A tryptophan at the very end of the target chain marks this site, alongside a nonpolar isoleucine-tyrosine pair and loops that offer backbone hydrogen bonds. The target is an antitoxin Xre/MbcA/ParS-like toxin-binding domain-containing protein from Micrococcales, and the binder is a nanobody, numbered sequentially along its chain. All structures and binding outcomes here are computer predictions, not measurements.

Target: MDSTTFVQVMQEIGTAGLSQTEVARAVGASPRTVQTWAAGSNQPRGVRAQRLLDVRLMVQKLGDIYTAEGIRIWLHSRNEHLGLTRPIDRLSQGDVDEVLREVESLHGGW

Starting nanobody: DVQLQESGGGLVQAGGSLRLSCAASGSISSLDLMGWWRQAPGKEREFVARIRRDGKTKLADSVKGRFTISIDSAENTLALQMNRLKPEDTAVYYCFAIDVNRYWGQGTQVTVSS

Structure prediction before any mutation:
């Protein structure tokens, strides 16, 4: 995947309502680093690239349920199925698979 | 904690219509999504229809053009209008809602005779 593809990924995530600051928190990068991905002057690698693609999948599925503001509220609210932790914090800790499983459970296949 | 209660199920001839309602214990306006699932005997539960807070709807392909989902804000209820019913629509219909949490009703039986 090249830097042009990650620009499109960043555009999709932004359209879903996440700020670059929220993306940075979710992938474990600085906001300035995320800005370079959005501009296409750099690209994520390794774990950060994987996390960014997982964030895209997450917002795609959440967008079937929530508005953009609803997605932001969900990310910042304590979640019973995540042990009363916030999804945004779990993402920043690398617990992406667990957050995606919760999102898939909410989605219900619709 | 939101409680959901379905009503309006019953026995109807093929080609007929039924209207299901789902009452919520709290304001429906505080929910992000409401919808309907159904489960026929011996089958897995399947998606029927949902409506988002912003009014956007989605229906399963098997019911498109026959079923309509809506919210009655004045009555604080979710509705499912089911037209041109077929025997394969026979199932228990469950109301479903999401805010940060998930909620399910107890279900209402719909039986469509041929």
């Amino acid at each position: 995947m090249d830097s042009t593809t990650f620009v499109q990924v960043m555009q999709e995530i932004g359209t879903a309502g996440l700020s670059q600051t929220e993306v940075a928190r979710a992938v474990g990068a600085s906001p300035r680093t995320v800005q370079t991905w959005a501009a296409g002057s750099n690209q994520p690698r390794g774990v950060r690239a994987q996390r960014l693609l997982d964030v895209r999948l997450m917002v795609q599925k959440l967008g079937d349920i929530y508005t953009a503001e609803g997605i932001r509220i969900w990310l910042h609210s304590r979640n019973e199925h995540l042990g009363l932790t916030r999804p945004i914090d779990r993402l920043s800790q690398g617990d992406v698979d667990e957050v995606l499983r919760e999102v898939e459970s909410l989605h219900g296949g619709w | 904690d939101v409680q959901l209660q379905e009503s309006g199920g019953g026995l109807v001839q093929a080609g007929g219509s039924l209207r299901l309602s789902c009452a919520a214990s709290g304001s429906i306006s505080s929910l992000d999504l409401m919808g309907w699932w159904r489960q026929a005997p011996g089958k897995e539960r399947e998606f029927v229809a949902r409506i988002r807070r912003d009014g956007k709807t989605k229906l399963a392909d098997s019911v498109k053009g026959r079923f309509t989902i809506s919210i009655d804000s004045a009555e604080n209820t979710l509705a499912l209008q089911m037209n041109r019913l077929k025997p394969e629509d026979t199932a228990v219909y469950y109301c479903f809602a999401i805010d940060v949490n998930r909620y399910w009703g107890q279900g209402t039986q719909v039986t469509v005779s041929s």

Each candidate is built on and compared with the parent, the best design so far. Edited positions always belong to the binder.

## Candidate 1

If L to R at position 33 is introduced, predicted binding is severely impaired. L33 rests against target I65 and W110, and the variant has no reliable pose. A long, charged side chain probably suits this nonpolar patch poorly.

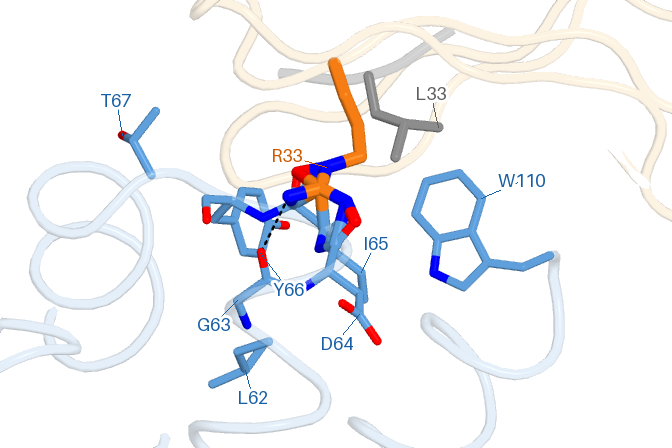
L to R at position 33 near target I65 and W110, with the old side chain gray, the new orange and target residues blue. Dashes in these pictures mark polar contacts in a single prediction; the description keeps to bonds found in a majority of the models.

## Candidate 2

Under L to I at position 33, R to Y at 50 and R to T at 102, modelled binding is worse. The binder docks differently, reaching target Q50, D54 and P44. Binder R102's salt bridge to target E102 and hydrogen bonds to H81 and S105 disappear, though no single edit can be blamed.

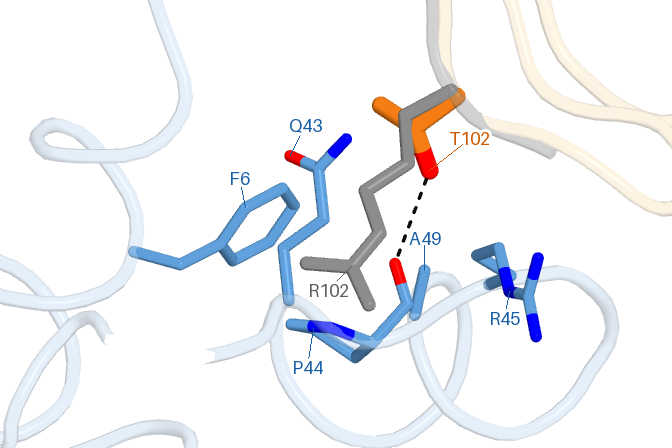
R to T at position 102 near target P44, with the parent laid onto the candidate's pose.

## Candidate 3

With L to S at position 33, predicted recognition roughly equals the parent's. Serine gives up target W110 but still touches I65 and hydrogen-bonds to its backbone, which may offset the loss. The edit is not kept.

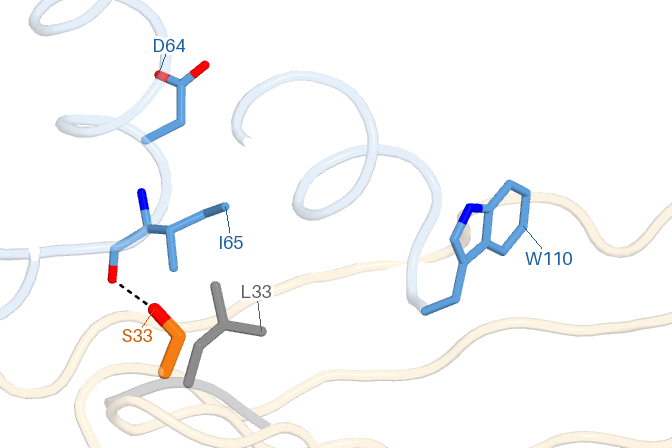
L to S at position 33 near target D64, I65 and W110.

## Candidate 4

For I to R at position 98, D to K at 99 and N to I at 101, the computed verdict is strongly detrimental. No dependable pose emerges. I98 lies against target I65, Y66 and W110, where arginine's charge would plausibly be costly to bury.

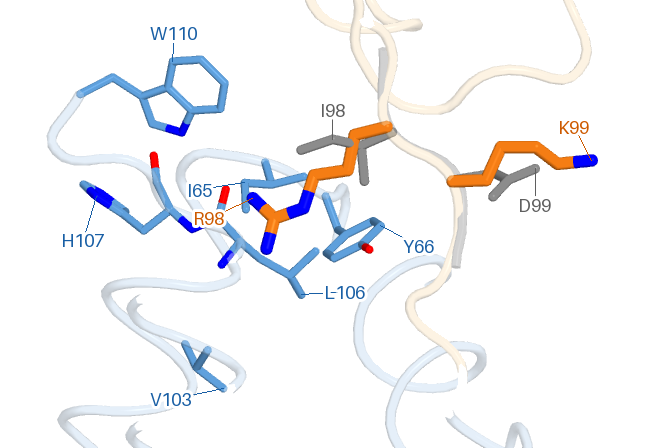
I to R at position 98 and D to K at 99, overlaid on the parent's pose near target I65, Y66 and W110.

## Candidate 5

If R to S at position 53, K to I at 58 and R to K at 102 are introduced, predicted binding improves, and this becomes the parent. K102 trades arginine's salt bridge for hydrogen bonds to the backbone of target S105, L106, G108 and W110. Lysine's compact ammonium group likely suits the carbonyls at this helix end, although the edit is not isolated. S53 only grazes target T67, I58 loses lysine's hold on target W110, and binder R45 now meets that tryptophan.

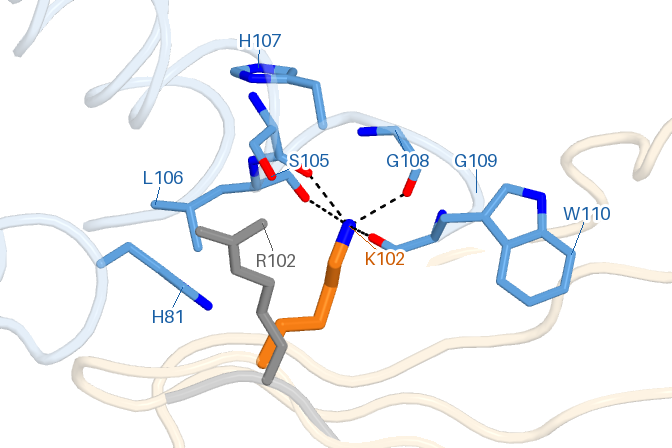
R to K at position 102 near target S105, L106, G108 and W110.

## Candidate 6

Under R to Y at position 50, I to V at 98 and K to R at 102, expected binding is far worse, and docking is uncertain. Valine may reach target I65, Y66 and L106 less well, and arginine may not reproduce lysine's backbone bonds.

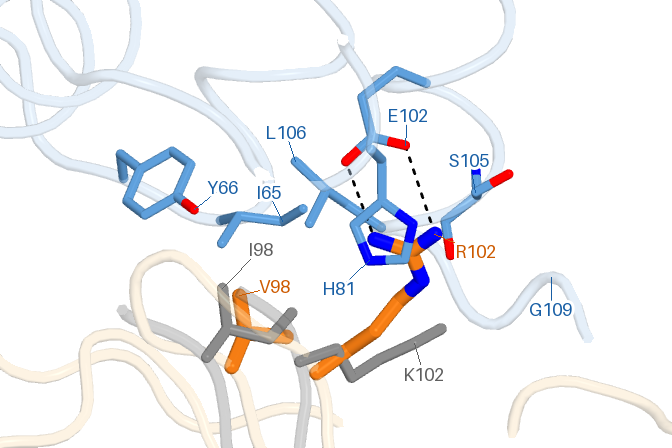
K to R at position 102 and I to V at 98 near target I65, Y66, S105 and L106.

## Candidate 7

With R to Y at position 50, D to T at 54 and V to Y at 100, predicted recognition is far poorer, without a settled pose. R50 only skims target D64 and H107, as V100 skims W74 and S77. Aromatic rings might crowd either spot.

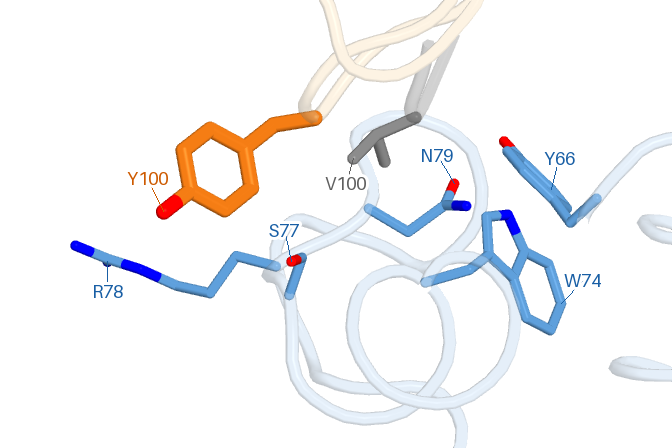
V to Y at position 100 near target W74, S77 and N79.

## Candidate 8

For D to P at position 32, the computed verdict is strongly detrimental. D32 leans on target Y66, and the variant cannot be placed reliably. Proline may alter the shape of CDR1 in this parent, but the contacts do not establish a cause.

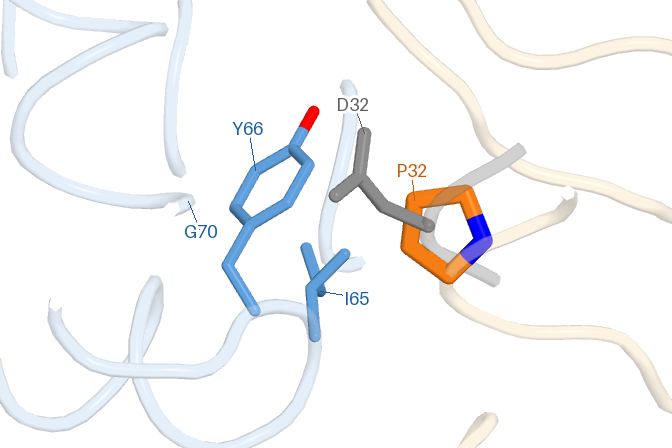
D to P at position 32 near target I65, Y66 and G70.

## Candidate 9

If D to N at position 32, L to A at 33 and T to I at 57 are introduced, predicted binding falls sharply, leaving no credible pose. T57 has no lasting target contact, so disturbed CDR1 packing against target I65 and Y66 seems the likelier cause.

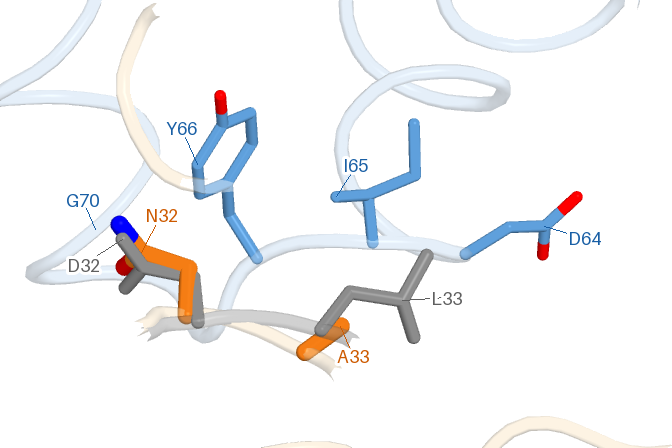
D to N at position 32 and L to A at 33 near target I65 and Y66.

## Candidate 10

Under D to K at position 54, modelled binding is far worse, and the pose becomes unreliable. D54 touches target T67 and forms no salt bridge with the target, so its contacts do not explain so large a penalty for charge reversal.

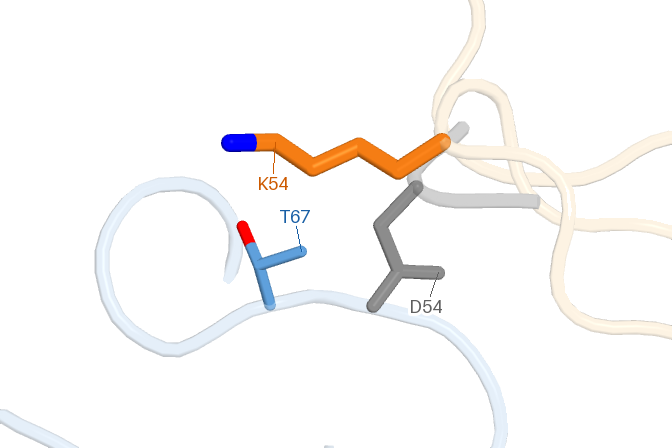
D to K at position 54, overlaid on the parent's pose near target T67.

## Candidate 11

With L to M at position 33, R to I at 52 and I to Y at 98, predicted recognition is far poorer, with no clear docking. All three parent residues touch target I65. Isoleucine also cannot replace R52's side-chain hydrogen bonding to the backbone of target G63 and Y66.

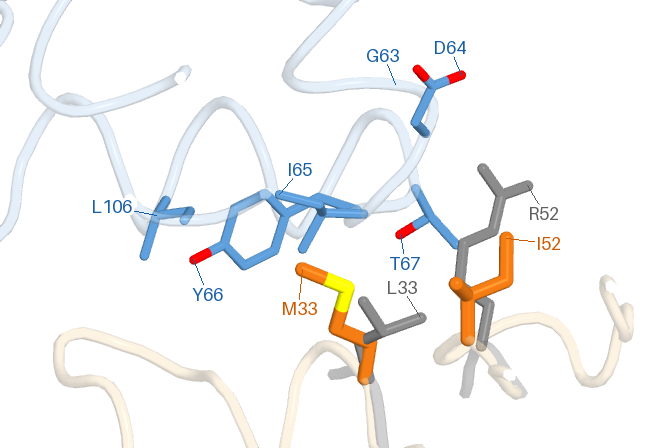
R to I at position 52 and L to M at 33, overlaid on the parent's pose near target G63, I65 and Y66.

## Candidate 12

For V to L at position 100, the computed verdict is beneficial, and the edit is carried forward. Valine only brushes target W74 and S77, whereas leucine settles against both, probably through its longer nonpolar reach. Binder R50 also gains a salt bridge with target D64.

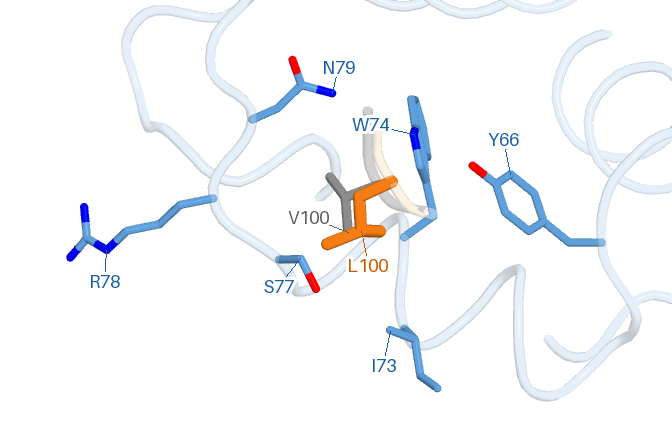
V to L at position 100 near target W74 and S77.

## Candidate 13

If D to E at position 32, R to V at 52 and I to L at 98 are introduced, expected binding is severely impaired, and no trustworthy pose remains. All three positions contact target Y66. Valine is the least conservative replacement and plausibly costs R52's hydrogen bonds.

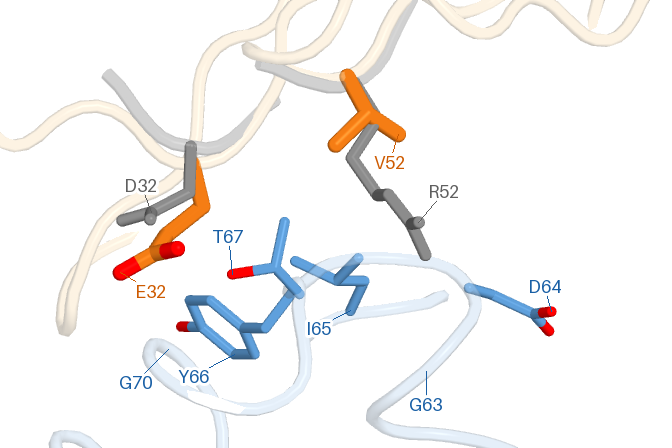
R to V at position 52 and D to E at 32, overlaid on the parent's pose near target G63 and Y66.

## Candidate 14

Under D to Y at position 32, R to G at 52 and S to Y at 53, predicted binding is far worse, with placement unresolved. Glycine removes the arginine that grips the target backbone, while the tyrosines may crowd target Y66 and T67.

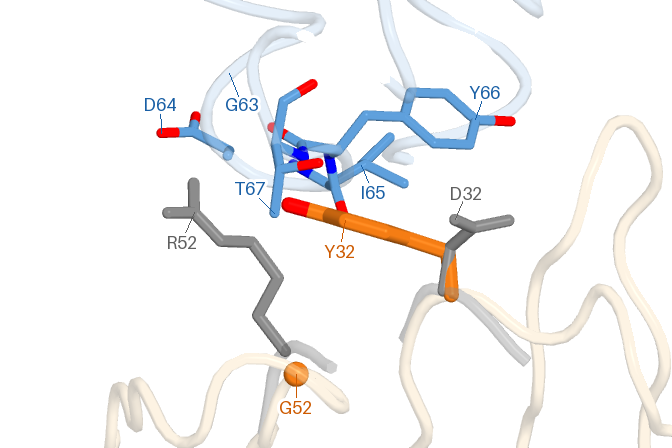
D to Y at position 32 and R to G at 52, overlaid on the parent's pose near target G63, Y66 and T67.

## Candidate 15

With L to H at position 33, D to V at 54 and K to E at 102, modelled recognition is far poorer, without a convincing pose. Glutamate cannot donate lysine's hydrogen bonds and probably repels the target's carbonyls. Contacts with target I65 and T67 may suffer too.

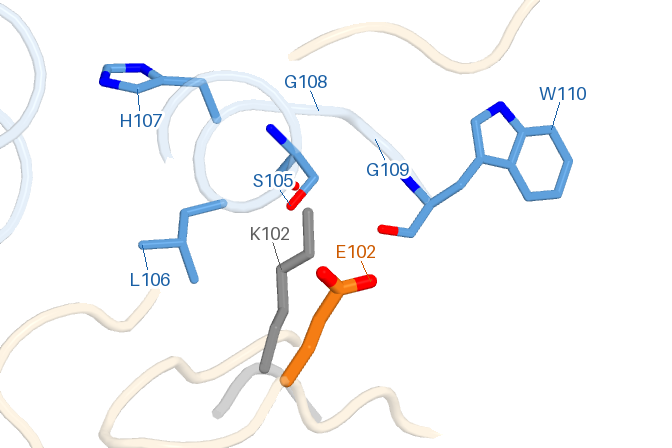
K to E at position 102, overlaid on the parent's pose near target S105 through W110.

## Candidate 16

For L to M at position 33, R to K at 52 and L to T at 100, the computed verdict is strongly detrimental. Docking is unreliable. Lysine keeps the charge but lacks arginine's forked hydrogen-bonding group, and threonine offers target W74 less nonpolar surface; either could contribute.

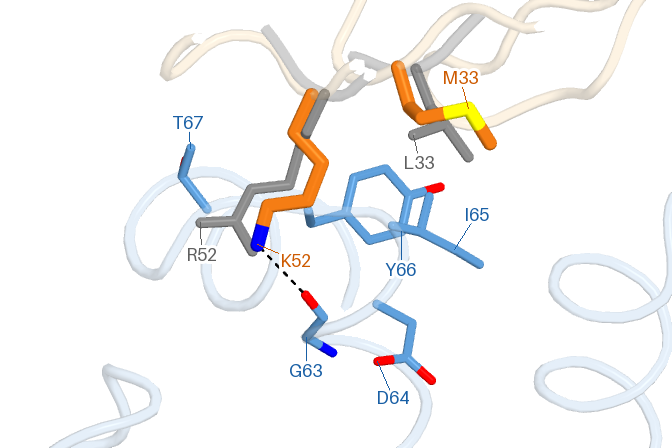
R to K at position 52 and L to M at 33 near target G63, I65 and Y66.

## Candidate 17

If D to P at position 32, F to Y at 96 and L to V at 100 are introduced, predicted binding improves, giving a new parent. P32 still meets target Y66. V100 contacts target W74, S77 and N79, its backbone bonding to W74, and binder N101 gains hydrogen bonds to target N79 and E80. Binder R50 loses its salt bridge, and R52 loses target I65 and its bond to Y66.

This sequence differs from candidate 8 only by Y96, so that edit accounts for their contrasting outcomes. Y96 has no persistent target contact, suggesting an indirect effect.

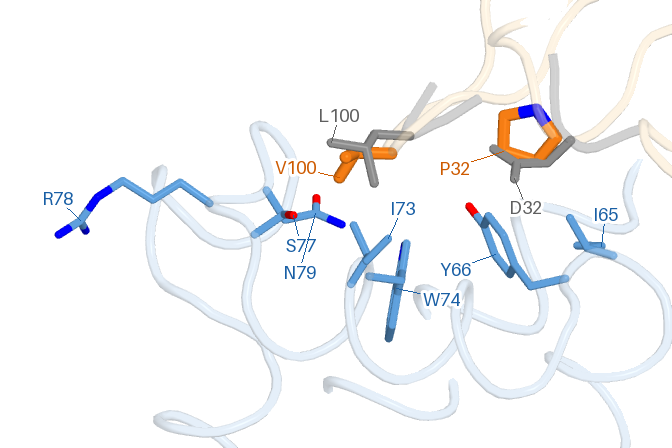
L to V at position 100 and D to P at 32 near target Y66, W74, S77 and N79.

## Candidate 18

Under D to T at position 99, predicted binding is essentially unaffected, and the parent stays. Both residues hydrogen-bond to target Y66 through their own backbone, which probably explains the tolerance.

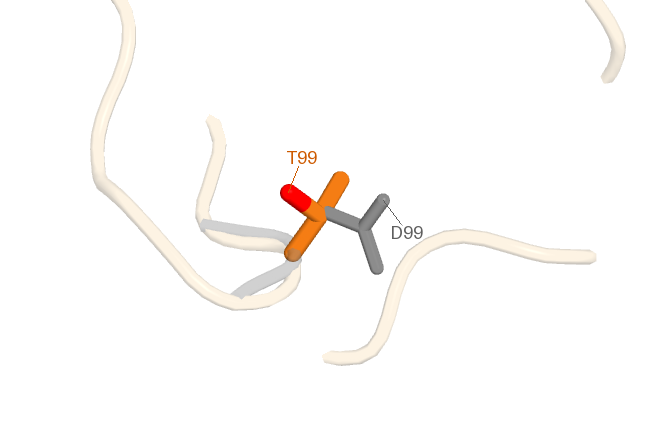
D to T at position 99, with no target residue close enough to draw.

## What the predictions favor

Candidate 17 is the best design, with far better predicted binding than the start. It carries P32, S53, I58, Y96 and K102.

Final nanobody: DVQLQESGGGLVQAGGSLRLSCAASGSISSLPLMGWWRQAPGKEREFVARIRSDGKTILADSVKGRFTISIDSAENTLALQMNRLKPEDTAVYYCYAIDVNKYWGQGTQVTVSS

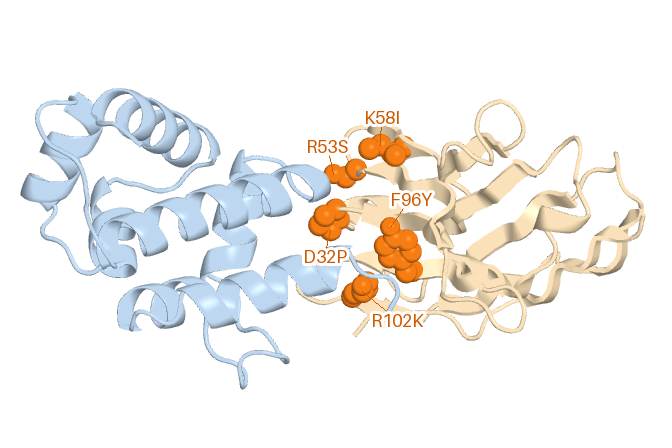
The final complex, with the target pale blue, the binder pale orange and side chains that differ from the start as orange spheres.

The predictions favor hydrogen-bond donors aimed at the target's backbone: lysine at binder position 102 for the stretch from S105 to W110, and arginine at 52 for G63. They also favor aliphatic contacts, with binder L33 and I98 against target I65, and leucine or valine at 100, depending on context, against target W74 and S77. Serine is tolerated at 33 and threonine at 99, while binder N101 adds polar contacts around target N79.

They disfavor arginine at 33, lysine at 54, and proline at 32 without tyrosine at 96. Candidates that replace R52 or I98, or place tyrosine at 50 or glutamate at 102, also fare poorly, although that evidence comes only from combined edits.